# Editing a minibinder against an antibiotic biosynthesis monooxygenase

The target is an antibiotic biosynthesis monooxygenase from Paenibacillus terrigena.

Target sequence: MIVVTNTIQIRKGHGESIAERFQNPKGVHHMPGFISMELWLTQNLEECDEIKVNTTWENREAFDGWVKSDSFKQSHGDRNKAQAERSENTADGSEEGPIILGNKISMHTVLFTVDAEPVKA

Starting binder: QRLYALVMEASSEFSLPVMTNFFNWIMRFVGGSDDDDDDDDFVVVSVVEENGRYTFYYYLLND

Structure prediction before any mutation:
Amino acid sequence: MIVVTNTIQIRKGHGESIAERFQNPKGVHHMPGFISMELWLTQNLEECDEIKVNTTWENREAFDGWVKSDSFKQSHGDRNKAQAERSENTADGSEEGPIILGNKISMHTVLFTVDAEPVKA
Amino acid sequence: QRLYALVMEASSEFSLPVMTNFFNWIMRFVGGSDDDDDDDDFVVVSVVEENGRYTFYYYLLND
């Protein structure tokens, strides 16, 4: 069992609203071997907001199968590339800059889980 | 029409196709309304790759 963590830095003030959009997981929850998804909001940050999108899978092969299924949508090639070779000049101090500031992806093997004792019926 | 950039970092085991699929998936949540699946609200125009760091340059299409 593995967890893939997507750590996303978000412009301050927008982390919760972005996280709420993951309540509709856009089909990943139907993939073979998908177990769960959790949204975490990182606390005590000063410069930005941060969320962690944790997806849990039965094994690496299940996760790879999901990633591979999405790659077909992208394989139509680099359409509109001619107009896209403009400069990379975006985030130049504009207040209207992108909501997402960065992303880091890590993979984790789940070694074991200790569950709480049932409290009552 | 505005050009945006997103830096995505991962361990060295993730390839460009894998990172592209992650970018596309993330953008479904942050790129705007996704009522339709065929025409995403964005177009990736280039990806610069450097040692597990991928910079995706893209436009938002509804602007």
């Amino acid at each position: 069992m593995i967890v893939v963590t997507n750590t996303i830095q978000i412009r301050k003030g927008h982390g919760e609203s972005i996280a709420e959009r993951f309540q509709n997981p856009k089909g990943v929850h139907h993939m073979p071997g998908f177990i769960s998804m959790e949204l975490w909001l990182t606390q005590n940050l000063e410069e930005c907001d941060e969320i962690k999108v944790n997806t849990t899978w039965e094994n690496r092969e299940a996760f790879d199968g999901w990633v591979k299924s999405d790659s077909f949508k992208q394989s139509h090639g680099d359409r509109n590339k001619a107009q896209a070779e403009r400069s990379e000049n975006t985030a130049d101090g504009s207040e209207e800059g992108p909501i997402i500031l960065g992303n880091k992806i890590s993979m984790h093997t789940v070694l074991f889980t200790v569950d709480a004792e049932p409290v009552k019926a | 029409q505005r050009l945006y950039a997103l830096v995505m970092e991962a361990s060295s085991e993730f390839s460009l196709p894998v990172m592209t699929n992650f970018f596309n998936w993330i953008m479904r949540f942050v790129g705007g309304s996704d009522d339709d699946d065929d025409d995403d609200d964005f177009v990736v125009v280039s990806v610069v790759e450097e040692n597990g760091r991928y910079t995706f340059y893209y436009y938002l299409l509804n602007d």

Nothing was tested at the bench; all structures and binding effects are computed predictions.

## Round 1

Binder Y4 touches target P98, M19 touches target I105, and N21 hydrogen-bonds to target V67's backbone. Does Y4P+M19N+N21D weaken or strengthen the association?

It weakens it greatly, the model predicts, and no reliable complex emerges. Proline may disrupt the first strand, or asparagine may suit I105's hydrophobic surface poorly.

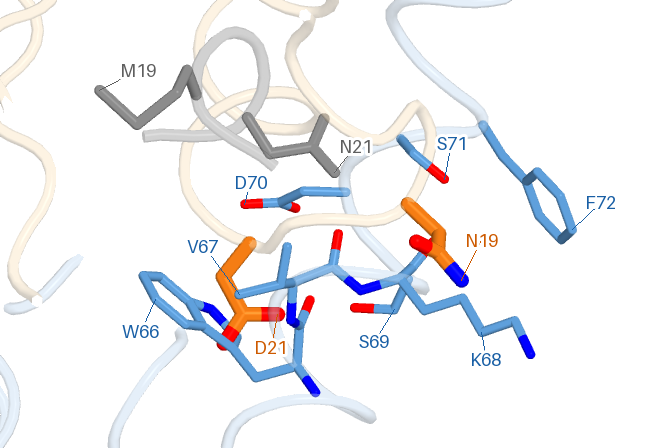
N21D and M19N laid onto the parent's pose near target W66, V67 and D70, with old side chains gray, new ones orange and target residues blue. Throughout, dashed lines are the polar contacts of just the one model drawn; the text counts only contacts that most of the models share.

## Round 2

Binder L3 has no lasting contact, while F14 rests against target I105 and M107. Is L3E+F14Y a stronger or weaker binder than the parent?

Neither; predicted binding is about equal, so the parent stays. The pose moves, and Y14 only grazes those residues and target R60. Its hydroxyl apparently adds little.

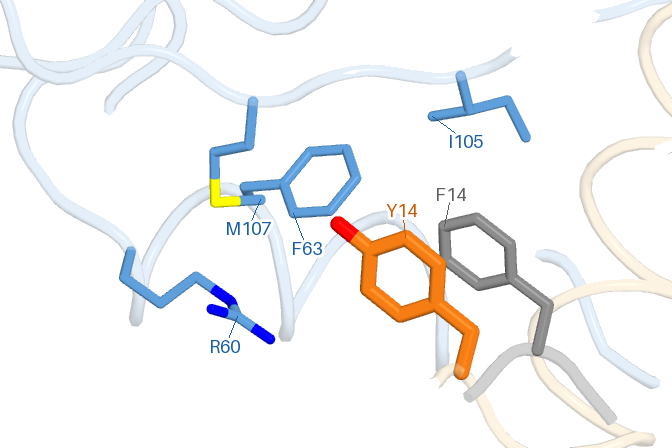
F14Y with target R60, F63, I105 and M107.

## Round 3

Binder I26 contacts target I8, G32 and V43 brush target R21 and R79 respectively, and D34 is free. Would I26D+G32D+D34E+V43E help or hurt?

Neither, really, by prediction, and the parent remains. D26 hydrogen-bonds to target N6 and N103 and touches I100, perhaps offsetting the lost hydrophobic contact.

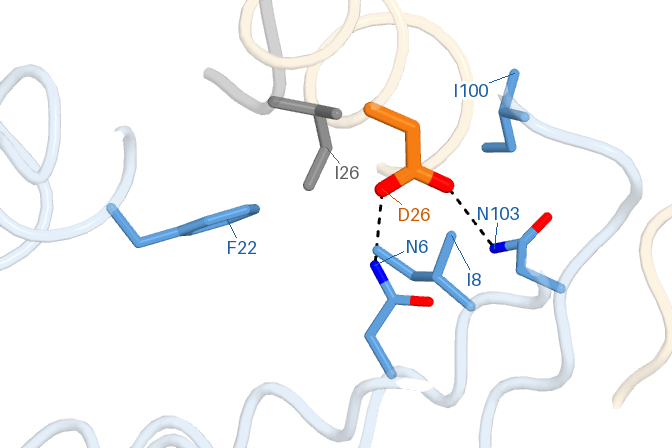
I26D with target N6, I8, I100 and N103.

## Round 4

Binder F22 sits against target N6, F63, W66 and I105, G32 skims target R21, and Q1 is free. Should we expect improvement from Q1S+F22I+G32D?

Yes, improvement is expected, and this becomes the parent. Binder I22 keeps only target I105, while binder I26 gains target N6. S1 and D32 make little or no contact. The smaller residue at 22 may let the helix settle, though no edit is tested alone.

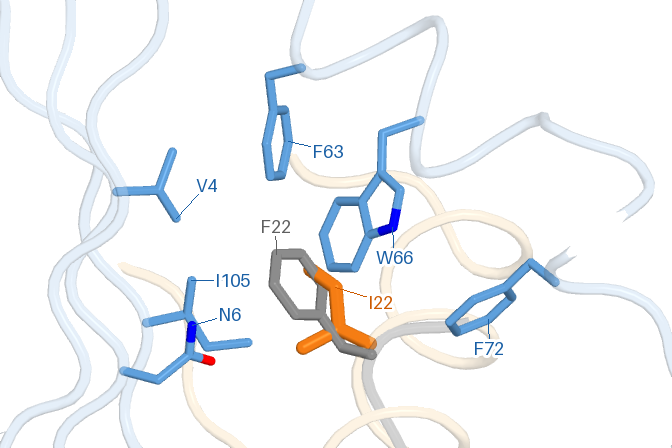
F22I with target N6, F63, W66 and I105.

## Round 5

Binder E9 pairs backbones with target N103 and I105, I26 touches target N6 and I8, and F42 is free. Does E9P+I26V+F42M strengthen or weaken binding?

It weakens it sharply in the model, leaving no trustworthy pose. Proline lacks the amide hydrogen used in strand pairing, making E9P the likeliest cause.

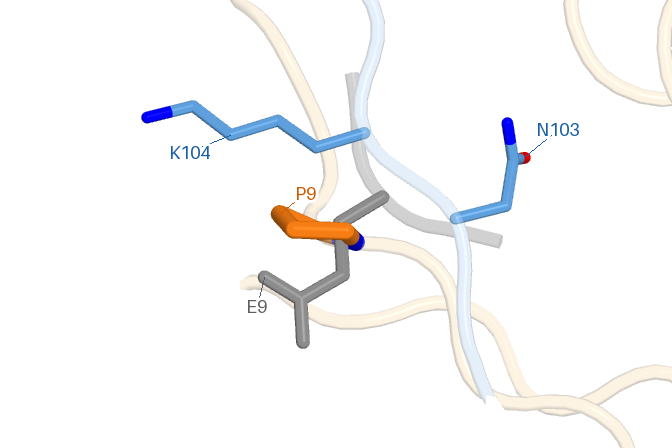
E9P with target N103 and K104.

## Round 6

Binder V7 hydrogen-bonds through its backbone to target N103, and L61 grazes target R79. Which better describes V7N+L61K: stronger than the parent, or weaker?

Stronger, as predicted, and both edits carry forward. N7 keeps the backbone bond, binder S11 gains target S106, and binder I26 gains target F22. Neither new side chain makes a steady contact, so the benefit may be indirect.

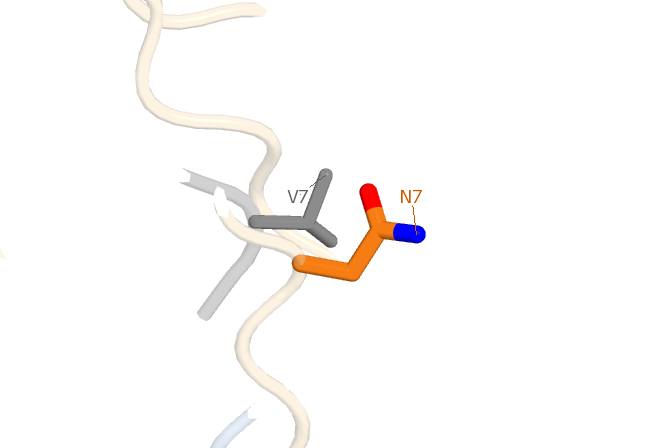
V7N, with no target residue near enough to draw.

## Round 7

Binder F29 lies against target R21, F22, P25 and K26, Y59 brushes target Q83, and K61 is free. Would F29A+Y59D+K61H help or hurt?

Hurt, the model says, so the parent stands. The binder shifts, and A29 retains only target F22. A new salt bridge from binder D32 to target R21 seemingly cannot replace the ring's broad coverage.

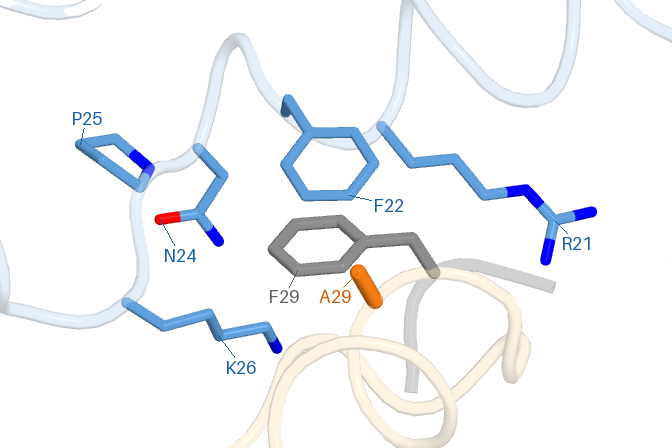
F29A with target R21, F22, P25 and K26.

## Round 8

Binder M8 leans on target N103, and Y58 lightly touches target P98 and I100. Should M8A+Y58D improve the binder?

No, expect a steep decline, with no dependable pose predicted. Removing two large side chains and charging a strand might undermine the binder's own fold.

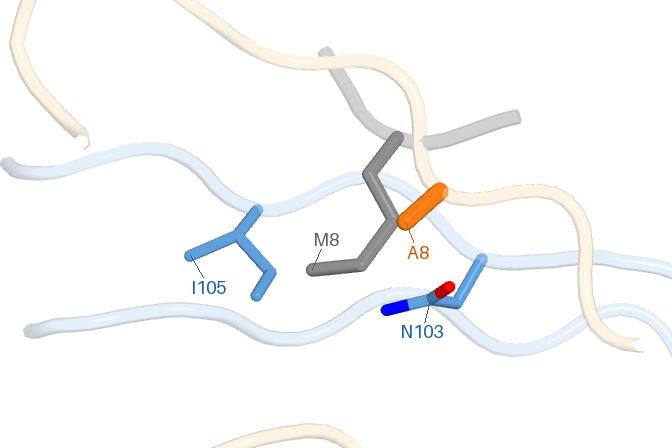
M8A with target N103 and I105.

## Round 9

Binder F14 contacts target I105 and M107, W25 nestles among target F22, M37, V53 and W66, and K61 is free. Does F14M+W25Y+K61Q weaken or strengthen the association?

The prediction is that it weakens it; the parent is kept. M14 preserves both contacts. Y25 hydrogen-bonds to target P25's backbone but retains only W66 from the pocket, suggesting that tyrosine fills it poorly.

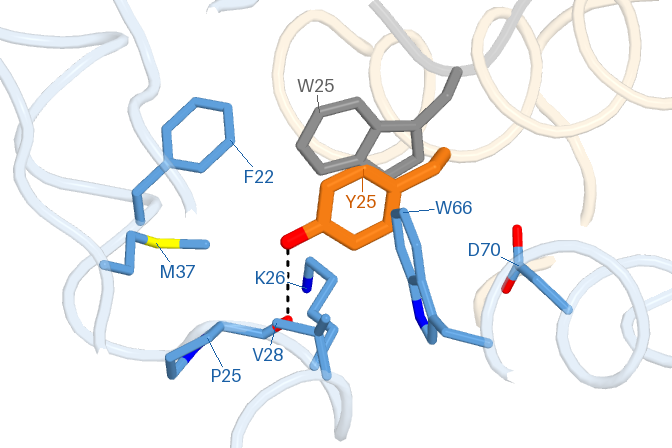
W25Y with target F22, P25, M37 and W66.

## Round 10

Binder L6 covers target I100, L101 and G102. E9 and S11 pair with the target's backbone and touch its K104 and S106 respectively, while D32 grazes target R21. Is L6V+E9S+S11L+D32G stronger or weaker?

Neither; it is modelled as equivalent, and the parent stays. V6 covers the same patch and the backbone bonds survive, so the lost K104 and S106 contacts appear dispensable.

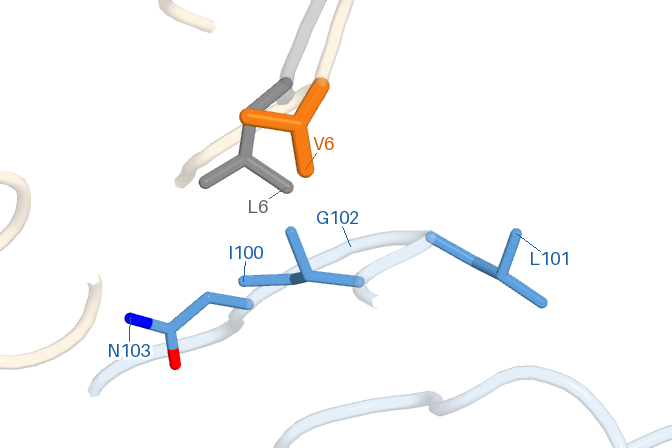
L6V with target I100, L101 and G102.

## Round 11

Binder W25 fills the pocket by target M37 and V53, F29 covers target R21, F22, P25 and K26, and V30 touches target I100. Would W25M+F29Y+V30I help or hurt?

Hurt, and badly, by prediction. Y29 and I30 keep most of their predecessors' contacts, but M25 reaches only target W66 and D70. The pose moves and binder I26 loses its partners, plausibly because the tryptophan anchor is gone.

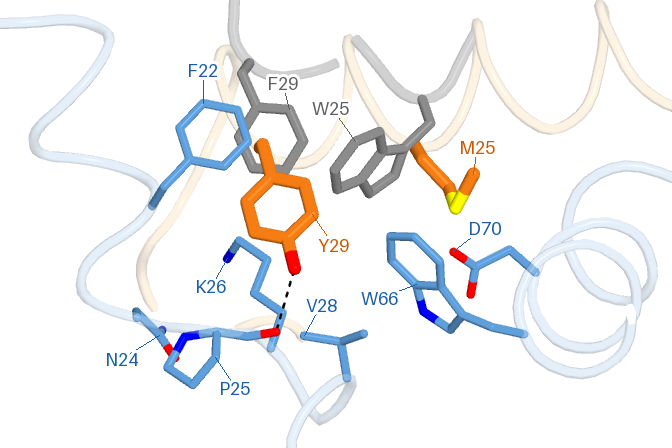
F29Y and W25M with target F22, P25, W66 and D70.

## Round 12

Binder N24 is free, V30 touches target I100, and both V30 and G31 hydrogen-bond through their backbones to target R21. Should we expect N24R+V30I+G31L to improve binding?

Yes, a gain is expected, giving a new parent. R24 reaches target Q74, and I30 adds target I18, while L31 merely grazes target R21. Fuller hydrophobic packing at 30 may contribute.

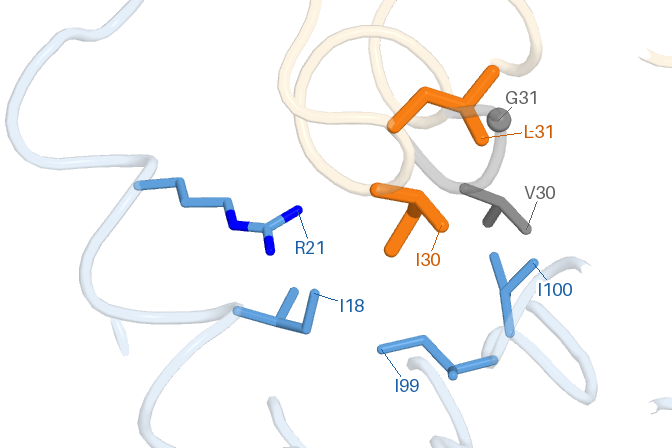
V30I and G31L with target I18, R21 and I100.

## Round 13

Binder W25's pocket now includes target V28, F29 still lies along target R21, F22, P25 and K26, and V47 is free. Does W25L+F29Y+V47S weaken or strengthen the association?

It weakens the modelled association, so the parent holds. The pose shifts, with L25 against target W66, V67 and D70. Y29 bonds to target P25's backbone but loses target R21. Again, the vacated pocket is the likely cost.

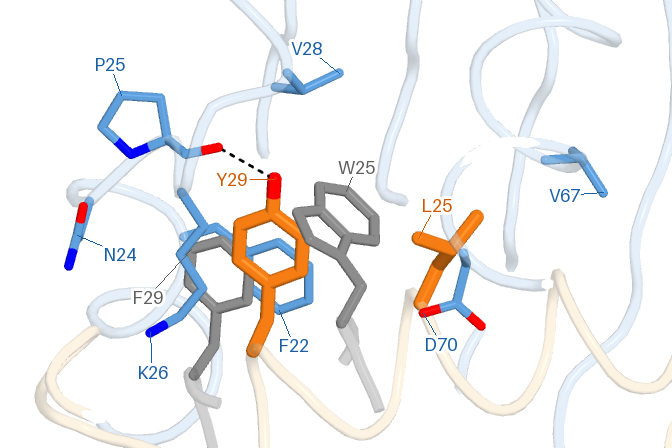
F29Y and W25L with target F22, P25, V67 and D70.

## Round 14

Binder R2 hydrogen-bonds to target S94, L6 covers target I100 through G102, and L31 brushes target R21. Is R2Y+L6A+L31M a stronger binder or a weaker one?

A weaker one is predicted, and the edits are dropped. In a shifted pose, Y2 meets target N89 instead, and A6 scarcely reaches target I100. Alanine may be too small where valine sufficed.

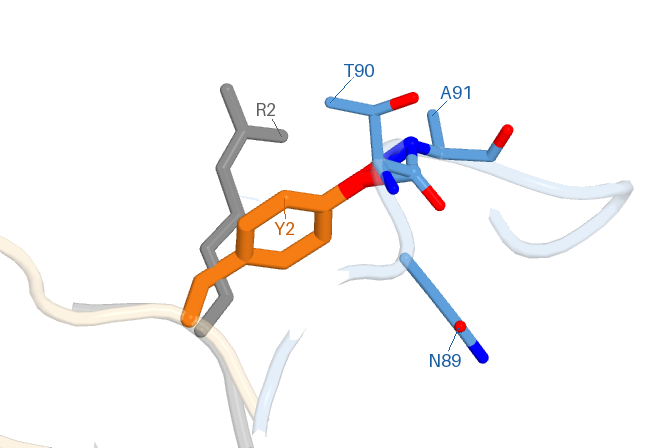
R2Y near target N89, T90 and A91, with the old binder laid onto the new pose.

## Round 15

Binder Y4 rests on target G97 and P98, L6 on target I100 through G102, and I22 on target I105. Would Y4V+L6Q+I22V help or hurt?

Hurt considerably, according to the model. V22 keeps its contact, but V4 loses its partners and Q6 retains only target I100. The pose moves and binder N7 loses its bond to target N103, suggesting that side-chain packing holds this strand in place.

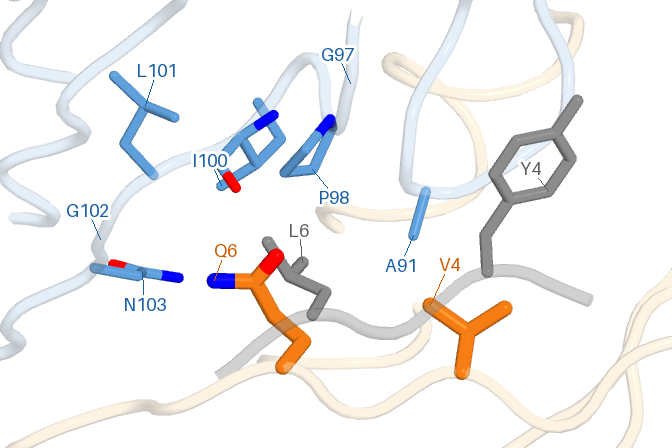
L6Q and Y4V with target G97, P98, I100 and N103.

## Round 16

Binder P17 and D38 are free. N21 bonds to target V67's backbone and touches its D70 and S71, while F29 covers target R21, F22, P25 and K26. Should P17E+N21A+F29Y+D38E improve the binder?

Yes, improvement is expected, and the edits are kept. E17 forms a salt bridge with target K68 and a hydrogen bond with S71. A21 fits against target W66, V67 and D70, and Y29 adds a bond to target P25's backbone without losing contacts. Any could contribute. F29Y's earlier setbacks both came with W25 replaced.

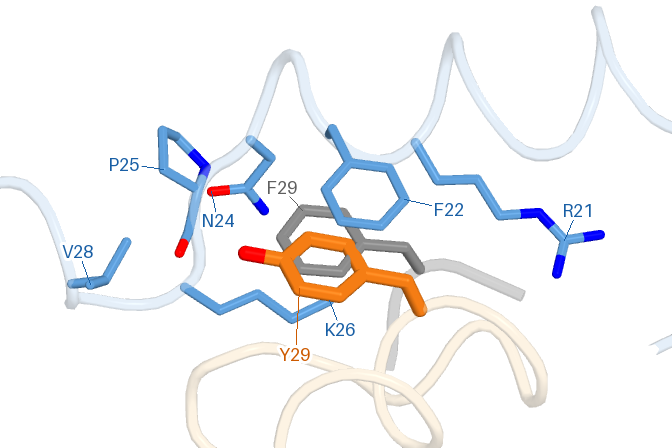
F29Y with target R21, F22, P25 and K26.

## What does this target want from a binder?

The best design combines the edits of rounds 4, 6, 12 and 16. Its interface is modelled confidently, and it is predicted to bind far better than the start.

Final binder: SRLYALNMEASSEFSLEVMTAIFRWIMRYILDSDDDDEDDDFVVVSVVEENGRYTFYYYLKND

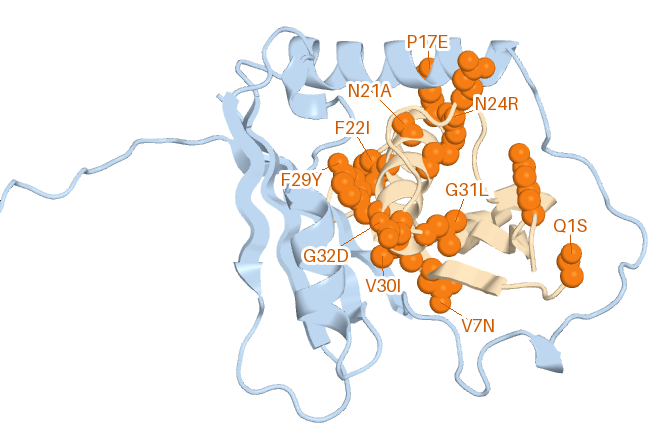
The final complex, target pale blue and binder pale orange, with side chains that differ from the start as orange spheres.

The predictions favor a binder strand whose positions 7, 9 and 11 pair backbones with target N103 and I105. Side chains there can vary, but proline in this strand is best avoided. Nearby, they favor tyrosine at 4 over target P98, leucine or valine at 6 over target I100, and hydrophobic residues at 8, 14, 19 and 22 around target I105.

On the binder's helix, they favor tryptophan at 25, reaching target F22, M37, V53 and W66, and an aromatic ring at 29 beside target P25 and K26. Isoleucine suits 26 and 30, although aspartate is tolerated at 26. At the rim, the best design places E17 by target K68, and a small A21 and a positive R24 by target D70.

Above all, the predictions argue against replacing W25 or putting alanine at 6 or 29. Since the edits always come in groups, each single-position preference remains an inference.